# Editing a nanobody against an HNH endonuclease

Target, an HNH endonuclease: MKLEVELIPRPCWNKNLRKLLKANRWNQISKSVREAANHKCEICNAECEKLEAHEQWAYDDENHVQSLKRVIAVCPDCHHVIHLGATQKRLGFKAYMEALEHYKKVNNYDDKKVKEEIEKASALYRKRSEFTDWSFNEESFEKNGILKTYFKNN

Starting nanobody, numbered sequentially along the chain: EVQLVESGGGLVQPGGSLRLSCAASGFTLGNLDIAWFRQAPGKEREFVAESFLGLAFYYGASVVGRFTMSRDDSKNTVYLQMNSLRAEDTAVYYCAADTSYEDGEDEYYWGQGTLVTVSS

Predicted structure:
């Protein structure tokens, strides 16, 4: 599995599973995914005593539909690369630079390739963020075992 | 207390060059996405340049190839190098910082602006 910078479009912010689902259900999903990974990051394969659950999303850019691909368990170092924007702003410049080093190491990238990949992720983010009418593919939740009763207000 | 202060504006002849600076206090610029905007009298604010995720740089169509953005984290300052200036580049230039991230507070900061006048 390839380590990628995964930028959430601005209009899709605050619509992650942790916010959408009842807390006990999110905790159950997170624990199940982390236990199934058996202390091994699903992206870089590093042994890690404390994995983190990560939501992978797909975007239909023509119809503005956001779909849940899967929930995976990742080490903190991979998670910081995935959410590079949050890493930079919330954790700061040192954490951002460490994330870039990990990104190079895991993918065997040089600085030029890292820049190219960040530019591609940024371009997608900018384009997708122009739309305010993103909706969810409801079937994608069911494919991941996430029932409608798991959502707040159900 | 967060402040952005632009400097380096002034009067310049067409074809000339200027370098604008945006100095930050109260936060570390390395943590932020920074952009330059400009506003000519009676016109809407126009995007000029952006430093995004530390490594991506974007430029408005009217300035690409002539303007270059850079940053110096040791001085907590970003720069806009403006070459081959034209009369239509006359404007007040602003820097802006975006501190927003998912699940965080939505915060955006503006400098006071620096005037650039391109005239014969």
């Amino acid at each position: 599995m390839k380590l990628e910078v995964e930028l959430i479009p601005r209009p899709c912010w605050n619509k992650n599973l942790r916010k959408l689902l009842k807390a006990n259900r999110w905790n159950q999903i997170s624990k199940s995914v982390r236990e199934a990974a058996n202390h091994k990051c699903e992206i870089c394969n590093a042994e890690c005593e404390k994995l983190e659950a990560h939501e992978q999303w797909a975007y239909d850019d023509e119809n503005h539909v956001q779909s849940l691909k899967r929930v995976i368990a990742v080490c903190p170092d991979c998670h910081h690369v995935i959410h590079l924007g949050a890493t930079q702003k919330r954790l700061g410049f040192k954490a951002y630079m460490e994330a870039l080093e990990h990104y190079k190491k895991v993918n065997n990238y040089d600085d030029k390739k890292v820049k190219e990949e960040i530019e591609k992720a940024s371009a997608l983010y900018r384009k997708r963020s122009e739309f305010t009418d993103w909706s969810f593919n409801e079937e994608s939740f069911e494919k991941n075992g996430i029932l409608k009763t798991y959502f707040k207000n159900n | 207390e967060v402040q952005l202060v632009e400097s380096g504006g002034g009067l310049v002849q067409p074809g000339g060059s200027l370098r604008l600076s945006c100095a930050a206090s109260g936060f570390t610029l390395g943590n932020l996405d920074i952009a330059w905007f400009r506003q000519a009298p009676g016109k809407e604010r126009e995007f000029v340049a952006e430093s995004f995720l530390g490594l991506a740089f974007y430029y408005g169509a009217s300035v690409v190839g002539r303007f270059t953005m850079s940053r110096d984290d040791s001085k907590n300052t970003v720069y806009l190098q403006m070459n081959s200036l034209r009369a239509e580049d006359t404007a007040v230039y602003y820097c802006a910082a975006d501190t927003s991230y998912e699940d965080g507070e939505d915060e955006y900061y503006w400098g006071q602006g620096t005037l650039v006048t391109v005239s014969s």

All structures and binding changes here are computational predictions, not experimental observations.

## Step 1

What do Glu50Leu and Leu53Glu in CDR2 do together with Asp98Glu in CDR3?

Prediction: They are very damaging, and the variant cannot be placed reliably on the target. In the starting design, binder Glu50 and Asp98 form salt bridges with target Arg126 and Arg10, while Leu53 rests against target Leu7 and Ile118. Removing one charge pair and pushing a charge into a hydrophobic patch are both plausible costs.

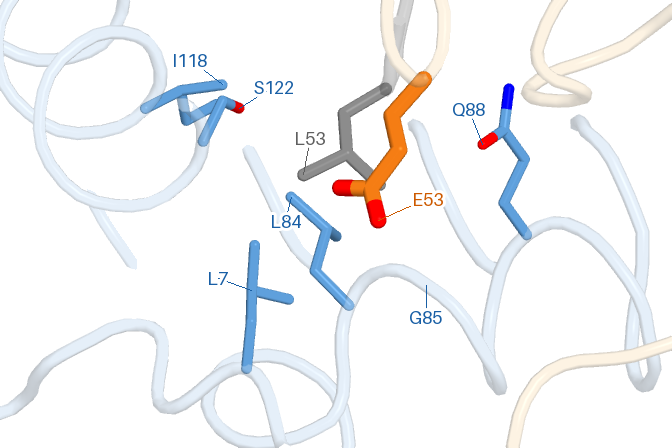
Leu53Glu overlaid on the earlier pose near target Leu7, Leu84 and Ile118, with the old side chain gray, the new one orange and target residues blue. Each close-up shows one of several predicted models, with close polar atoms joined by dashes; the text counts only contacts that most of the models share.

## Step 2

How does the design respond to Gly30Met in CDR1 with Phe52Asn and Tyr58Glu in CDR2?

Prediction: Binding is much weaker, with no dependable model of the complex. Binder Gly30 originally makes a backbone hydrogen bond to target Gln88. Phe52 lies against target Leu7, Ser122 and Tyr125, and Tyr58 against Ser122 and Arg126. Two rings give way to polar groups, but no single edit can be blamed.

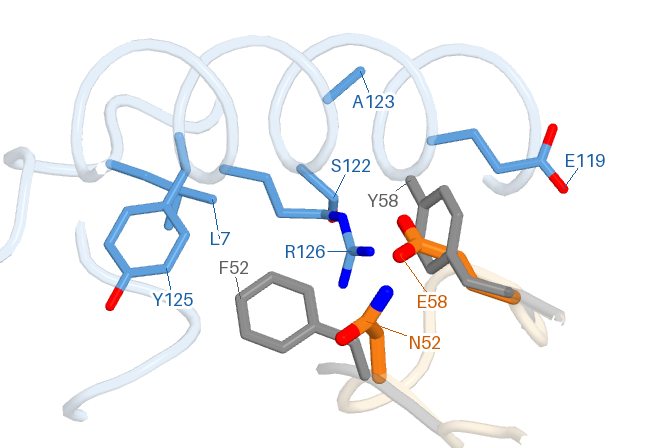
Tyr58Glu and Phe52Asn overlaid on the earlier pose near target Ser122, Tyr125 and Arg126.

## Step 3

What follows from Leu53Val in CDR2 plus Glu102Phe and Asp106Tyr in CDR3?

Prediction: The effect is strongly negative, and the binding mode is uncertain. Valine may fall short of the hydrophobic patch that binder Leu53 reaches. Rings also replace two acids: Glu102, which lies along target Ile8 and Trp13, and Asp106, which pairs with target Arg10.

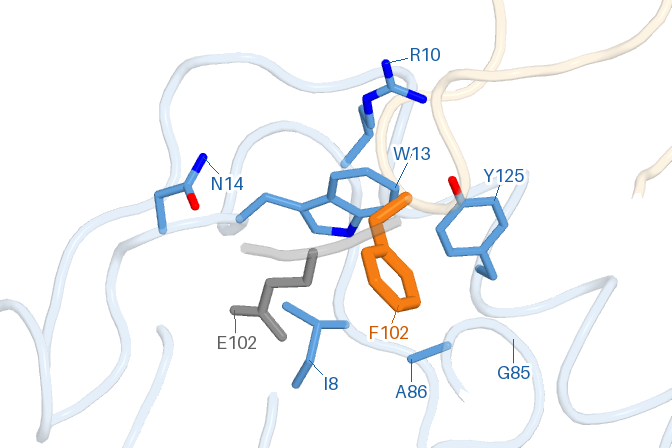
Glu102Phe overlaid on the earlier pose near target Ile8, Trp13 and Asn14.

## Step 4

What about Asn31Gln, Tyr58Ser and Tyr101Leu, one edit in each CDR?

Prediction: This is expected to be a far weaker binder, without a trustworthy pose. Binder Asn31 sits against target Gly92 and hydrogen-bonds to the Phe93 backbone, a fit that a longer amide might spoil. The Tyr58 ring also goes, as does that of Tyr101, which covers target Ala86, Lys89 and Arg90.

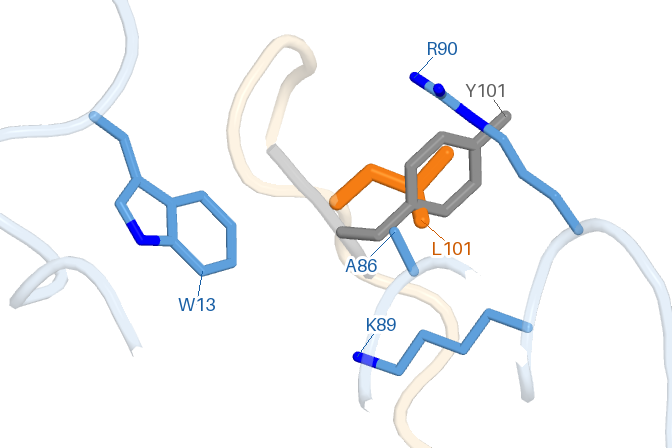
Tyr101Leu beside target Trp13, Ala86, Lys89 and Arg90.

## Step 5

Where do Gly54Thr and Leu55Thr in CDR2, with Glu102Asp in CDR3, take the design?

Prediction: Binding weakens sharply, and no clear pose emerges. Binder Gly54 only grazes target Gln88 and Tyr96, whereas Leu55 leans on target Ile118. Threonine at 55 offers less hydrophobic surface, and aspartate at 102 has less reach toward target Ile8 and Trp13. Either could contribute.

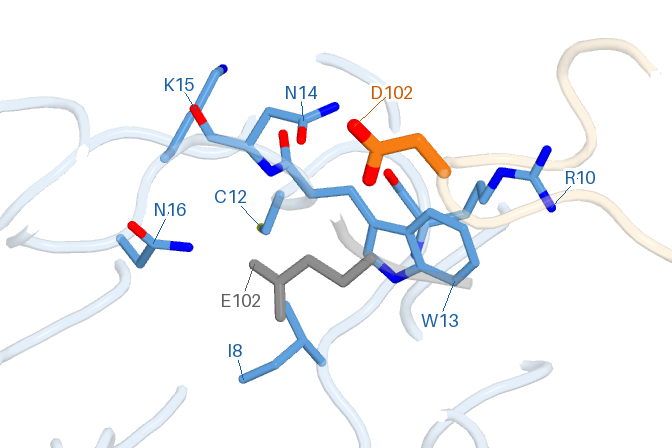
Glu102Asp overlaid on the earlier pose near target Ile8, Trp13 and Asn14.

## Step 6

What happens when Asn31Gln in CDR1 joins Thr99Asp and Ser100Ile in CDR3?

Prediction: The combination is highly damaging and leaves the pose unresolved. Binder Thr99 only brushes target Lys89. Ser100 hydrogen-bonds to target Arg10, touches Trp13 and bonds to Lys89 through its backbone, so a branched isoleucine may crowd this spot. The repeated Asn31Gln is another suspect.

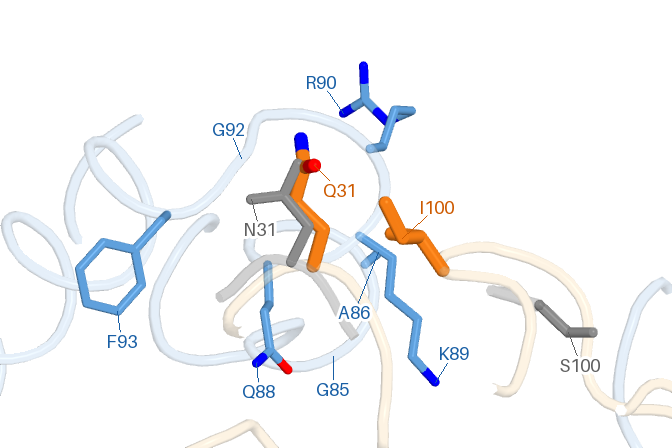
Ser100Ile and Asn31Gln overlaid on the earlier pose near target Lys89, Gly92 and Phe93.

## Step 7

What does Asp106Pro in CDR3 do alone?

Prediction: The effect is negative. Proline still touches target Arg10 but cannot form aspartate's salt bridge. Binder Ser100 loses its contacts with target Arg10 and Trp13, and Asp33 packs less against Lys89. New contacts, from binder Leu55 to target Lys115 and from the Gly104 backbone to Arg10, do not compensate. Proline's rigidity may reshape the loop, so the lost charge need not be the cause. The starting design remains the best design so far.

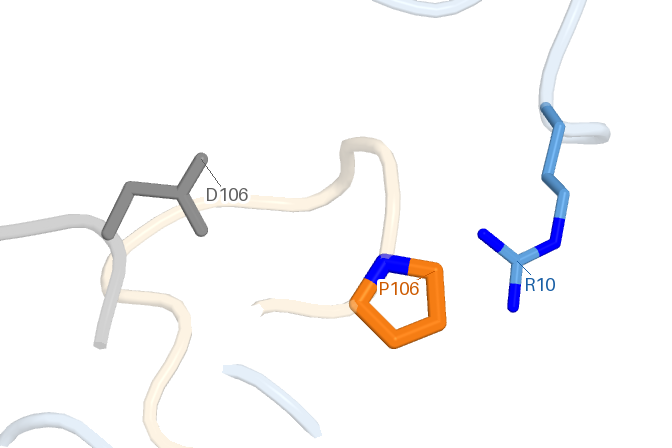
Asp106Pro beside target Arg10, with the old binder overlaid on the new pose.

## Step 8

How do Phe52Leu in CDR2 and Tyr101Leu and Asp103Val in CDR3 fare?

Prediction: Binding is weaker. Binder residue 52 trades target Leu7 for Arg126, and Leu101 no longer reaches Arg90. Val103 gives up aspartate's hydrogen bonds to target Asn14 and Asn16 and its salt bridge with Lys19. CDR1 also loses its contacts with target Gln88, Gly92 and Phe93, suggesting a wider loosening.

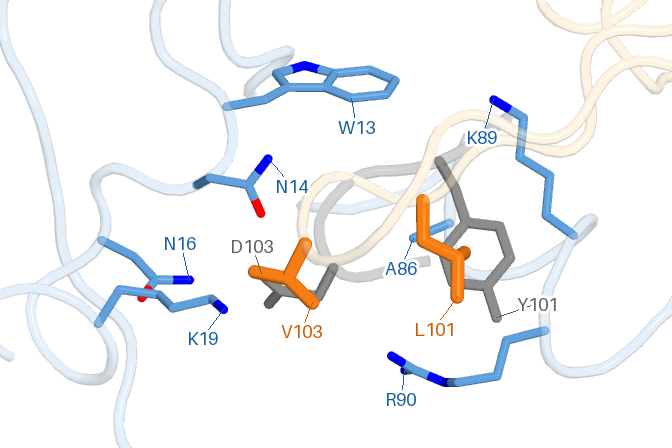
Tyr101Leu and Asp103Val near target Asn14, Asn16, Lys19 and Arg90.

## Step 9

What comes of Tyr58Phe in CDR2 with Asp98Trp and Asp106Phe in CDR3?

Prediction: A much weaker binder is expected, and its placement is unreliable. Binder residue 58 loses only a hydroxyl, but both aspartates that pair with target Arg10 become bulky, uncharged rings. That double loss is a plausible explanation.

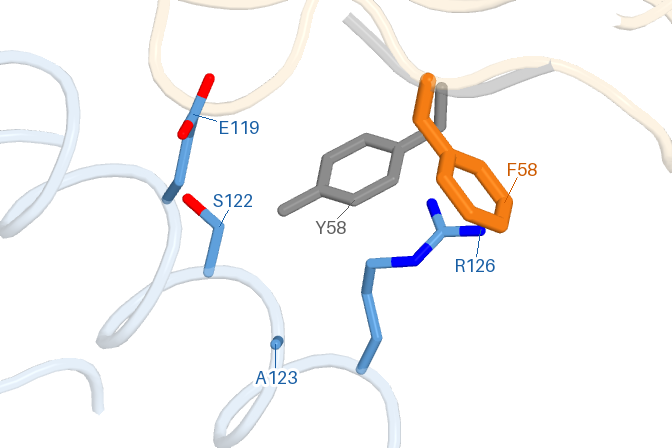
Tyr58Phe overlaid on the earlier pose near target Glu119, Ser122, Ala123 and Arg126.

## Step 10

What does Gly54Leu in CDR2 do alone?

Prediction: The edit is advantageous. Where glycine hardly meets the target, leucine settles against target Phe93 and Tyr96, probably burying aromatic surface that was left uncovered. The threonine in step 5 is shorter and more polar, and it comes with other edits. Gly54Leu is carried forward in the best design so far.

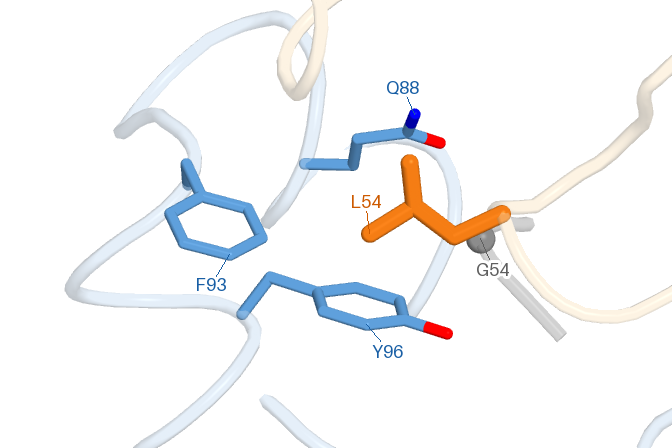
Gly54Leu beside target Gln88, Phe93 and Tyr96.

## Step 11

On this background, what do Asp33Glu in CDR1, Tyr58Ser in CDR2 and Ser100Asn in CDR3 bring?

Prediction: The effect is severely negative, with no credible pose. Binder Asp33 forms a salt bridge with target Lys89, which a longer acid may misalign. Serine may be too short to replace Tyr58, which now also hydrogen-bonds to the target Ala123 backbone. Asparagine adds bulk at binder position 100, beside target Arg10 and Trp13.

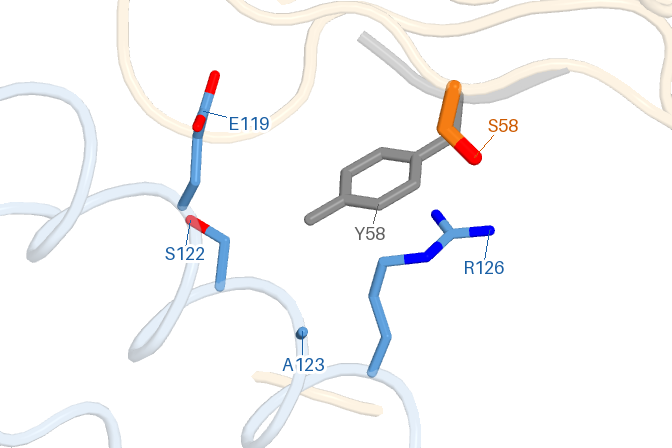
Tyr58Ser overlaid on the earlier pose near target Ser122, Ala123 and Arg126.

## Step 12

How does the design take Tyr108Trp in CDR3?

Prediction: It is tolerated, with binding essentially unchanged. Neither ring makes lasting contact with the target, which likely explains the indifference. Binder Asp98 gains a salt bridge to target Lys89, and Asp103 a backbone hydrogen bond to Asn14, without a net benefit. Tyr108 stays.

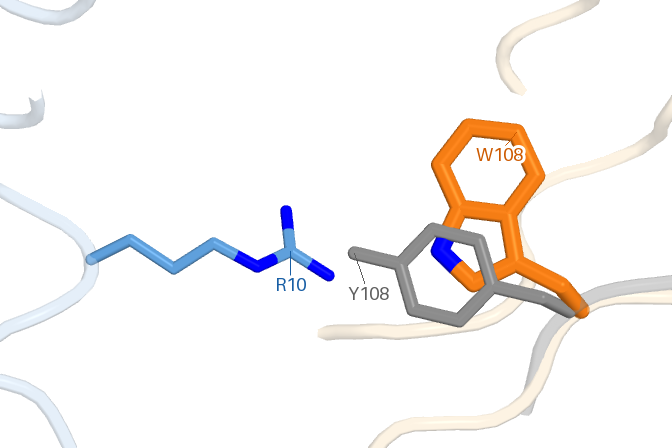
Tyr108Trp near target Arg10.

## Step 13

What results from Gly30Leu in CDR1 with Ser100Gly and Gly104Ser in CDR3?

Prediction: Binding is much stronger. Binder Leu30 keeps the backbone hydrogen bond to target Gln88 and adds packing against Phe93. Gly100 keeps its backbone bond to target Lys89 but gives up Arg10 and Trp13, while Ser104 lightly touches Trp13 and Asn14. Binder Glu102 gains a hydrogen bond to target His83, and Asp103 loses its salt bridge with Lys19.

Extra cover on Phe93 and a resettled CDR3 may both help, though their shares cannot be separated. All three edits enter the best design so far.

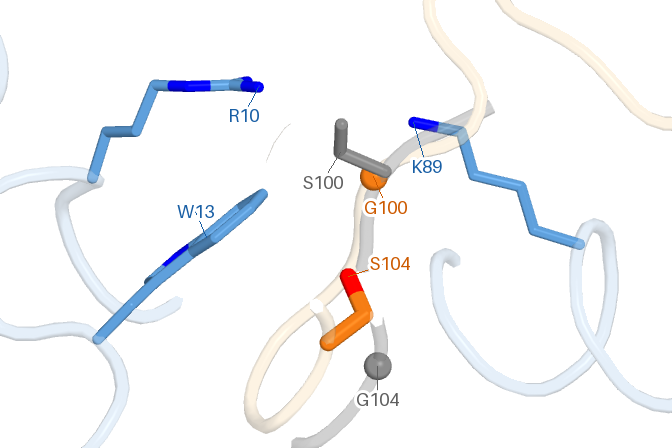
Ser100Gly and Gly104Ser near target Arg10, Trp13 and Lys89.

## Step 14

What do Phe52Val and Tyr58Asn in CDR2 do with Thr99Ser in CDR3?

Prediction: The effect is positive. Binder Val52 keeps target Ser122 but releases Leu7 and Tyr125. Asn58 replaces tyrosine's hydrogen bonds to the target Glu119 and Ala123 backbone with bonds to the Ser122 backbone and side chain, and still touches Arg126. Ser99, like threonine, just skims target Lys89. Binder Ala56 gains contact with target Ile118, while Asp106 loses its salt bridge with Arg10.

Smaller side chains may let CDR2 sit closer to this target helix, but step 2 shows that shrinking both rings is no guarantee. All three edits are kept in the best design so far.

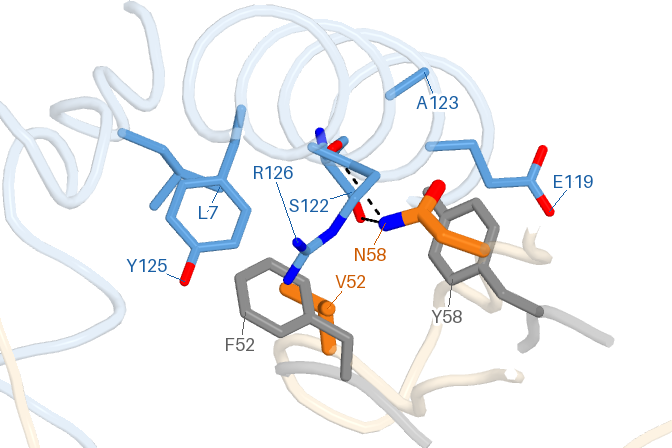
Tyr58Asn and Phe52Val near target Ser122, Tyr125 and Arg126.

## Step 15

How do Leu29Tyr in CDR1 and Gly100Pro and Asp103Glu in CDR3 play out?

Prediction: This is expected to be a weaker binder. Binder Tyr29 loses leucine's faint contact with target Gln88. Pro100 touches target Tyr125 but drops the backbone bond to Lys89, while Glu103 keeps the bond to Asn16 and adds contact with Lys19. Binder Leu32 and Ser99 now touch target Lys89, and Ser99 bonds to the Gly85 backbone. However, Asp33 loses its salt bridge with Lys89, and Leu55 leaves Lys115. Disrupted bonding around Lys89 is a likely cost, and the edits are dropped.

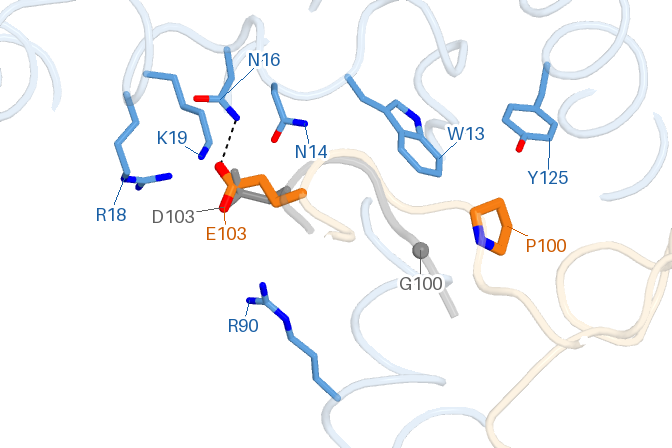
Asp103Glu and Gly100Pro near target Asn16, Lys19 and Tyr125.

## What this target wants from a binder

The best design overall comes from step 14 and carries Gly30Leu, Phe52Val, Gly54Leu, Tyr58Asn, Thr99Ser, Ser100Gly and Gly104Ser. It is predicted to bind much more strongly than the start, with a confidently modelled interface.

Its sequence: EVQLVESGGGLVQPGGSLRLSCAASGFTLLNLDIAWFRQAPGKEREFVAESVLLLAFNYGASVVGRFTMSRDDSKNTVYLQMNSLRAEDTAVYYCAADSGYEDSEDEYYWGQGTLVTVSS

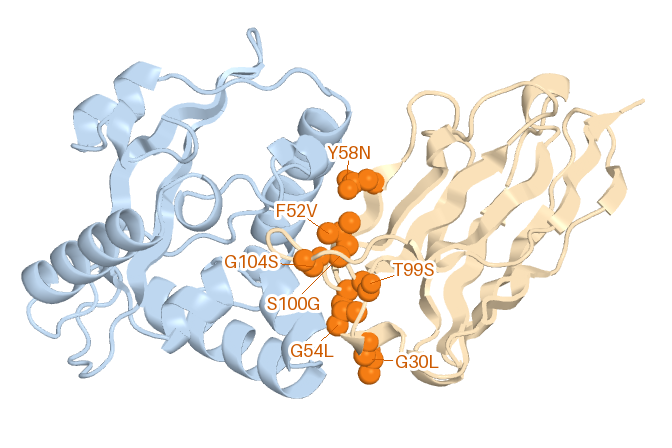
The whole final complex, with the target pale blue, the binder pale orange and side chains that differ from the start as orange spheres.

The predictions favor hydrophobic cover on the target's nonpolar surfaces. Binder Leu30 and Leu54 meet target Phe93, Leu54 also meets Tyr96, and Leu53, Leu55 and Ala56 gather around Ile118. Gly54Leu is the only gain traced to a single edit.

They also favor acids facing the target's basic residues: binder Asp33 and Asp98 at Lys89, Asp98 at Arg10, and Glu50 at Arg126. The salt bridges from binder Asp103 and Asp106 appear dispensable, since both disappear as predicted binding improves.

Elsewhere, the favored design has compact Val52 and hydrogen-bonding Asn58 at target Ser122, Asn31 at the Phe93 backbone, and tiny Gly100 at Lys89. Binder Tyr101 covers target Ala86 and Arg90, while Glu102 bonds to His83 and Asp103 to Asn16.

The predictions argue against proline at binder position 106. Less certainly, because those edits come in groups, they discourage larger residues at 100, polar ones at 53 or 55, and replacing Asn31, Asp33, Glu50, Asp98, Tyr101 or Glu102.